The target is the large subunit of 3-isopropylmalate dehydratase from Pseudomonas.

Target sequence: MRSILAVLSLLALAGCSSVPSDEVQPVPEKRLLAYQQATAHSTQLTVERDTGFLGAGCFVAFSIDRQLVARIGASESASFHVPPGTHVVGIGIDEEGDGLCSKGYLRRELAVTLAAGETGRFRILSDNRIGYDIRQLD

Starting minibinder sequence: QERMKEFVEKLKEAVKAAGGDKEKLRKSFEELFDEAGPEYTLLADGLAYLLKQDDIDYEESIEQVFEELQ

All structures and binding outcomes described here are computational predictions, and none comes from an experiment.

The first mutant was D34E, in the binder's second helix, where D34 made a backbone hydrogen bond with target G104. It was predicted to enhance affinity and became the running best. E34 kept that bond and added a salt bridge to target K103, probably because the extra methylene let the carboxylate reach the lysine.

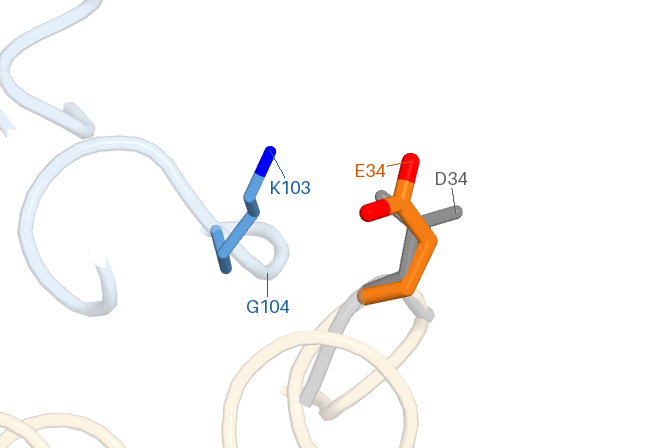
D34E beside target K103 and G104, with the old side chain gray, the new one orange and target residues blue. Dashes in these pictures mark polar contacts in a single prediction; a bond that most other predictions lack is treated as absent in the text.

E30L, one turn earlier, replaced a glutamate lying against target G99, L100 and K103. It left the binder much weaker in the prediction and was dropped. L30 kept G99 and L100 but lost K103, the pose shifted, and binder F33 and E34 lost their backbone bonds to target G104. That rearrangement may have mattered more than the side chain itself.

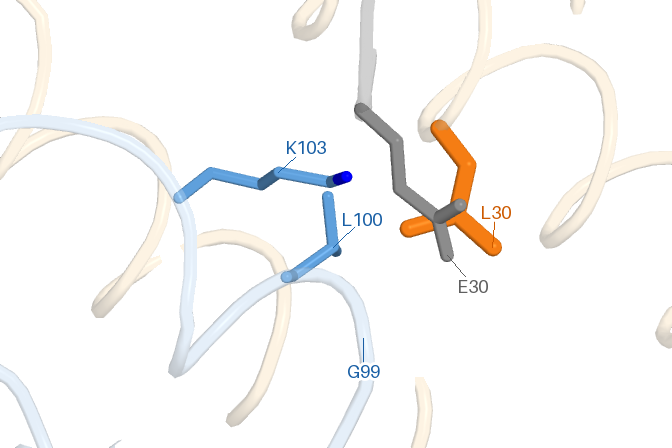
E30L with target G99, L100 and K103.

A36Y altered the binder loop after the second helix, where A36 shared a backbone hydrogen bond with target Y105. The modelled complex seemed far more loosely bound, and the mutation was discarded. Y36 found no stable partner, the binder moved, and the bonds to target G104 were lost too. A bulky ring probably prevented the close approach that backbone pairing requires.

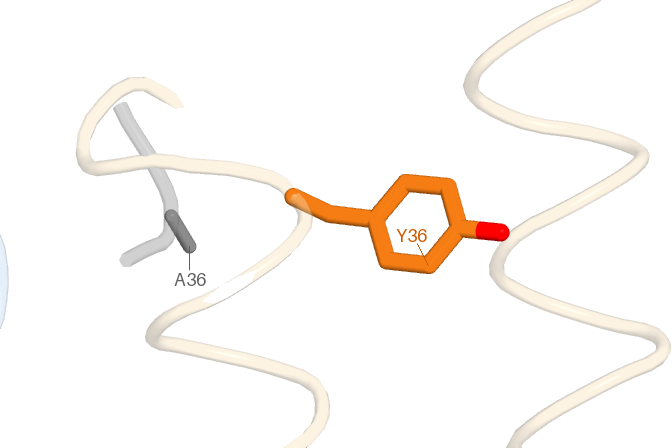
A36Y, with the old binder overlaid on the new pose and no target residue near enough to draw.

E68P came near the end of the binder's fourth helix, where E68 only grazed target A12. According to the model, binding was essentially unaffected, so the running best stood. P68 made no lasting target contact. Proline disrupts helices, but so near the terminus there was presumably little to disrupt.

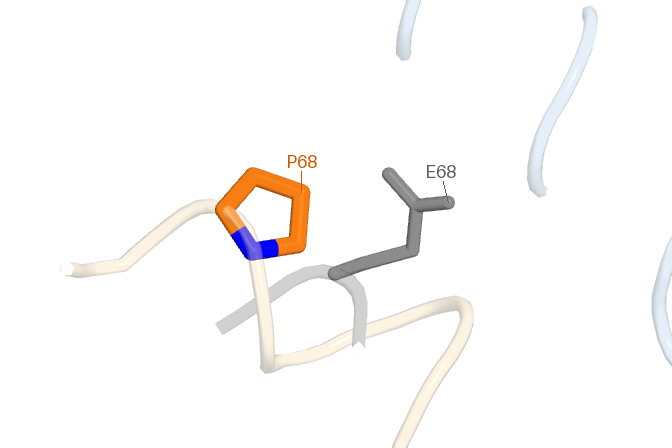
E68P, with the old binder overlaid on the new pose and no target residue within drawing range.

D45E lengthened an acid in the binder's third helix. D45 formed a salt bridge with target R49, hydrogen-bonded to Y132 and the backbone of G57 and C58, and touched A56. The mutation was predicted to help binding and was carried forward. E45 retained the salt bridge and the Y132 bond but gave up the backbone bonds, while binder Y49 gained target V7 and L8. The longer side chain may have let the helix settle more comfortably.

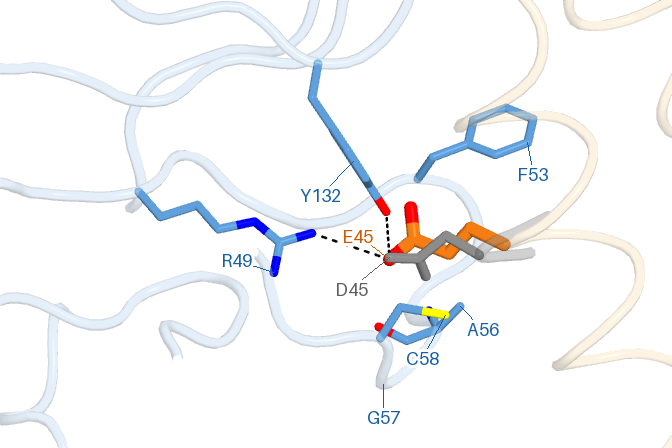
D45E among target R49, F53, A56, G57, C58 and Y132.

L42I+A48D changed that helix twice. Binder L42 rested on target F53, S126, G131 and Y132, while A48 only brushed C58, L100 and C101. The pair was computed to enhance affinity and joined the running best. I42 traded target F53 for L10 and L11, and D48 lay against target L100 and hydrogen-bonded to its backbone. Either the repacking or the new bond could explain the gain, since neither mutation was tried alone.

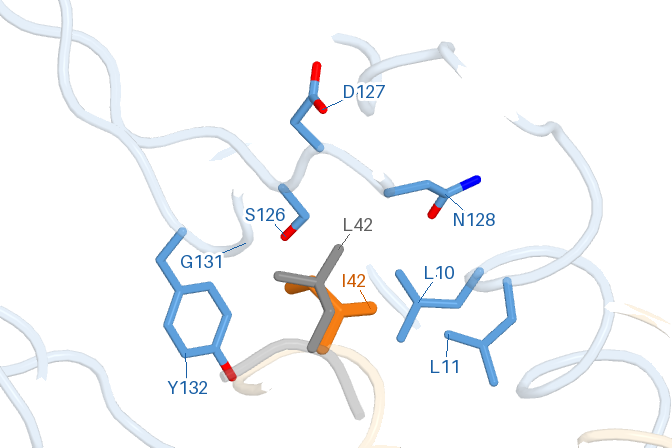
L42I with target L10, L11, S126, D127, N128, G131 and Y132.

E45L removed the binder carboxylate that now engaged target R49, Y132 and the C58 backbone. This mutant was predicted to lower affinity sharply and was rejected. L45 touched target C58, C101 and Y132, but the salt bridge and hydrogen bonds vanished and the pose shifted. Since both aspartate and glutamate had paired with target R49, the charge seemed to be an anchor that hydrophobic contact could not replace.

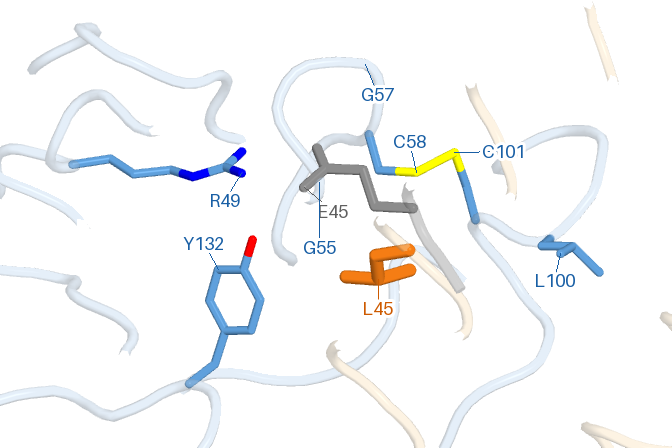
E45L with target R49, G55, G57, C58, L100, C101 and Y132.

L50V shortened a third-helix binder residue that leaned on target V7. It left the binder stronger in the prediction and entered the running best. V50 touched target I4 instead, while binder L51 regained target L100 and binder D57 gained target M1. The smaller side chain may have accommodated the target's N-terminal segment better.

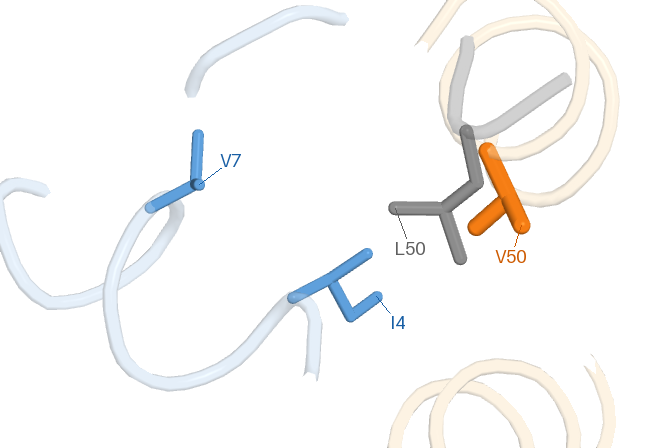
L50V beside target I4 and V7.

Q70E changed the binder's last residue, which had no persistent target contact. The modelled complex seemed more loosely bound, so Q70 stayed. E70 did not engage the target either, although the binder L51 and D57 contacts just gained disappeared. The contacts did not explain how this position had such an effect.

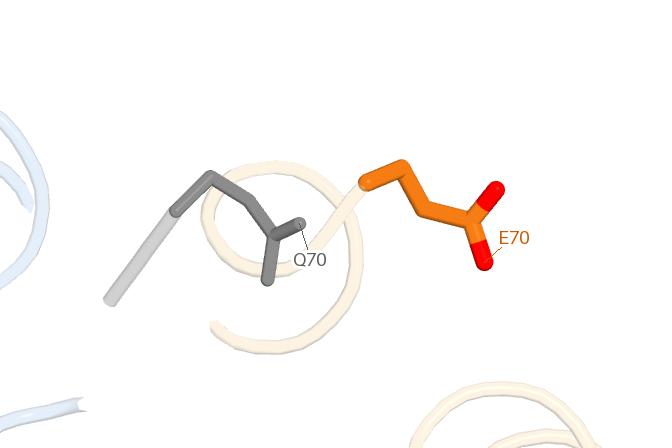
Q70E, with the old binder overlaid on the new pose and no target residue close enough to show.

E60R+Q64E altered the binder's fourth helix. E60 touched target S3, while Q64 hydrogen-bonded to S3 and the backbone of I4 and L5. According to the model, binding was about the same, and the pair was not kept. R60 still touched S3, and E64 preserved the hydrogen bonds. Glutamine and glutamate can both accept bonds from backbone amides, which probably made them interchangeable here.

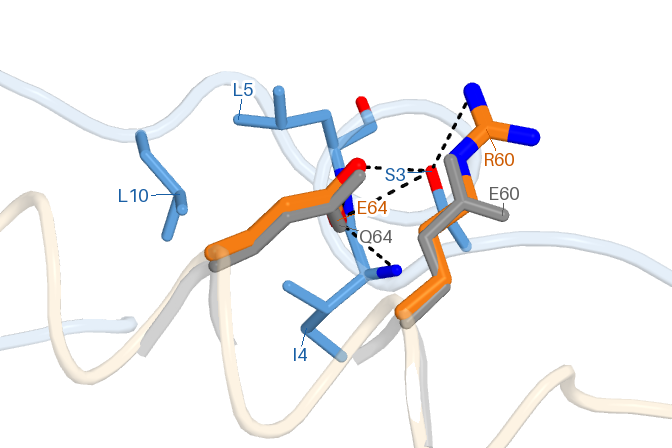
E60R+Q64E with target S3, I4, L5 and L10.

E34Q+V65I changed the binder's salt-bridge partner for target K103 and a fourth-helix valine resting on target I4. Together they were predicted to hinder binding and were set aside. Q34 kept the backbone bond to target G104 but lost the salt bridge, and I65 had no consistent target contact. Losing the bridge would fit the earlier gain from D34E, but either mutation could have been responsible.

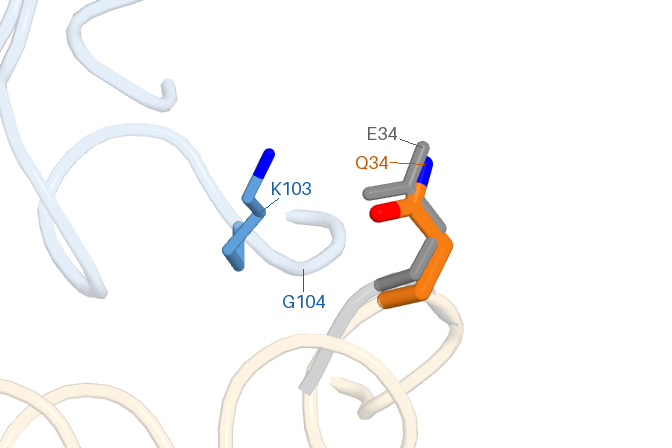
E34Q beside target K103 and G104.

F29W+E35S involved binder F29, which sat against target L100 from the second helix, and the loop residue E35, which skimmed target Y105. The pair was computed to be affinity-neutral and was not adopted. W29 and S35 made much the same contacts as their predecessors, suggesting that the larger ring found nothing extra to cover and that position 35 contributed little.

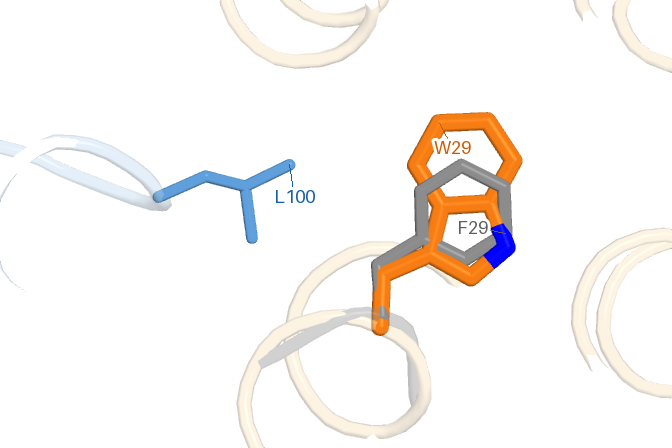
F29W against target L100.

E60M returned to the binder glutamate touching target S3. It was predicted to preserve affinity, and the running best was unchanged. M60 touched S3 as well. With an acid, a base and a hydrophobic residue all doing so, this position appeared undemanding.

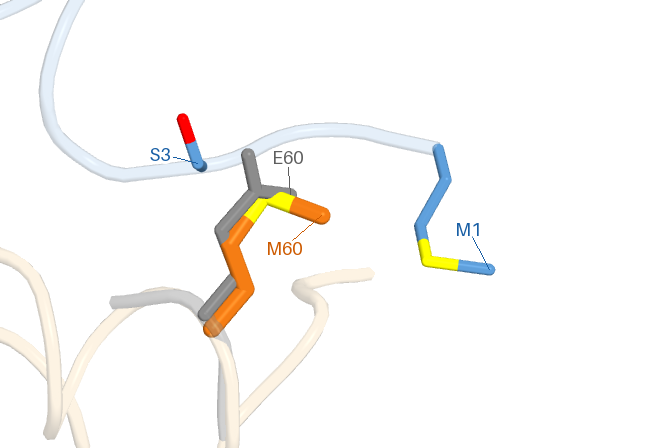
E60M near target M1 and S3.

E30L was then tried on the current running best, where binder E30 touched target L100 and K103. It left the binder about equally good in the prediction and was not retained. This time the pose held, and L30 contacted target G99, L100 and K103. The earlier loss therefore seemed to depend on the surrounding design, perhaps because the intervening mutations had steadied the interface.

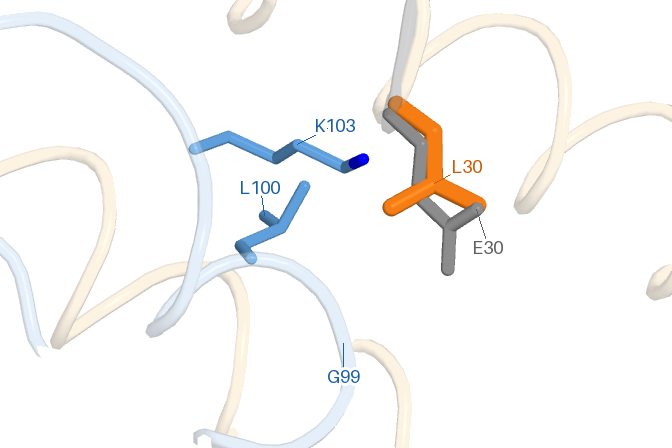
E30L in the later design, with target G99, L100 and K103.

G46Y added a side chain in the binder's third helix, where glycine scarcely reached target F53. The modelled complex seemed just as tightly bound, so G46 remained. Y46 lay against target L8, L11 and F53, while the salt bridge between binder K52 and target D98 was lost. There was evidently room for a ring, but filling it brought no net predicted gain.

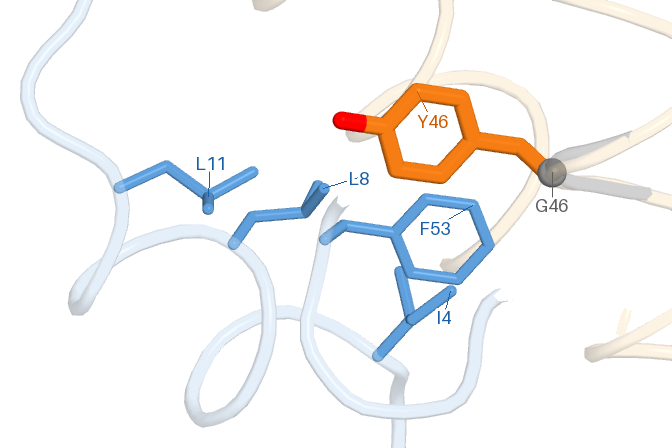
G46Y with target I4, L8, L11 and F53.

A36F+S61Q changed the binder alanine paired with the backbone of target Y105 and a fourth-helix serine touching target I4. According to the model, binding decreased greatly, and the pair was rejected. Q61 still touched I4, but F36 lost the backbone bond, and binder T41 and I42 came away from target Y132. The resemblance to A36Y pointed to the ring at position 36, though S61Q may have contributed.

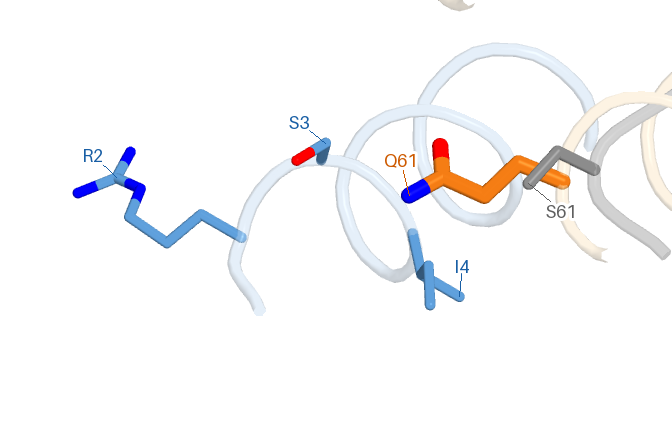
S61Q with target R2, S3 and I4.

The best design overall was D34E+L42I+D45E+A48D+L50V. It was predicted to bind far better than the starting design, with a confidently modelled interface.

Final sequence: QERMKEFVEKLKEAVKAAGGDKEKLRKSFEELFEEAGPEYTILAEGLDYVLKQDDIDYEESIEQVFEELQ

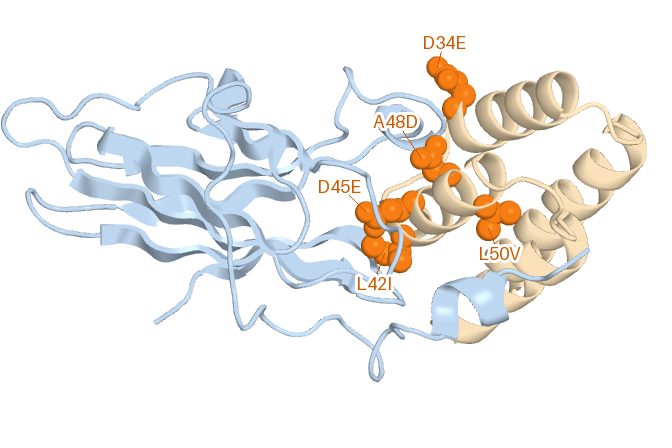
The final complex, with the target pale blue, the binder pale orange and side chains that differ from the start shown as orange spheres.

The predictions favored two glutamates on the binder: one at position 45, engaging target R49 and Y132, and one at position 34, reaching target K103. Both did better than aspartate. They also favored backbone pairing of binder F33, E34 and A36 with target G104 and Y105, with a small residue at position 36.

Around these anchors, the best model covered target L100 with binder F29, F33 and L51, placed binder I42 against target S126, G131 and Y132, and set a compact valine at position 50 against target I4. Binder D48 and Q64 supplied hydrogen bonds to the target backbone, although D48 sat near the like charge of target D98 and was favored only alongside I42.

Binder positions 35, 46, 60 and 68 appeared tolerant, and leucine at 30 was tolerated only in the later design. The predictions argued against an aromatic ring at binder position 36, a hydrophobic replacement for the acid at 45 and, for unclear reasons, glutamate at 70.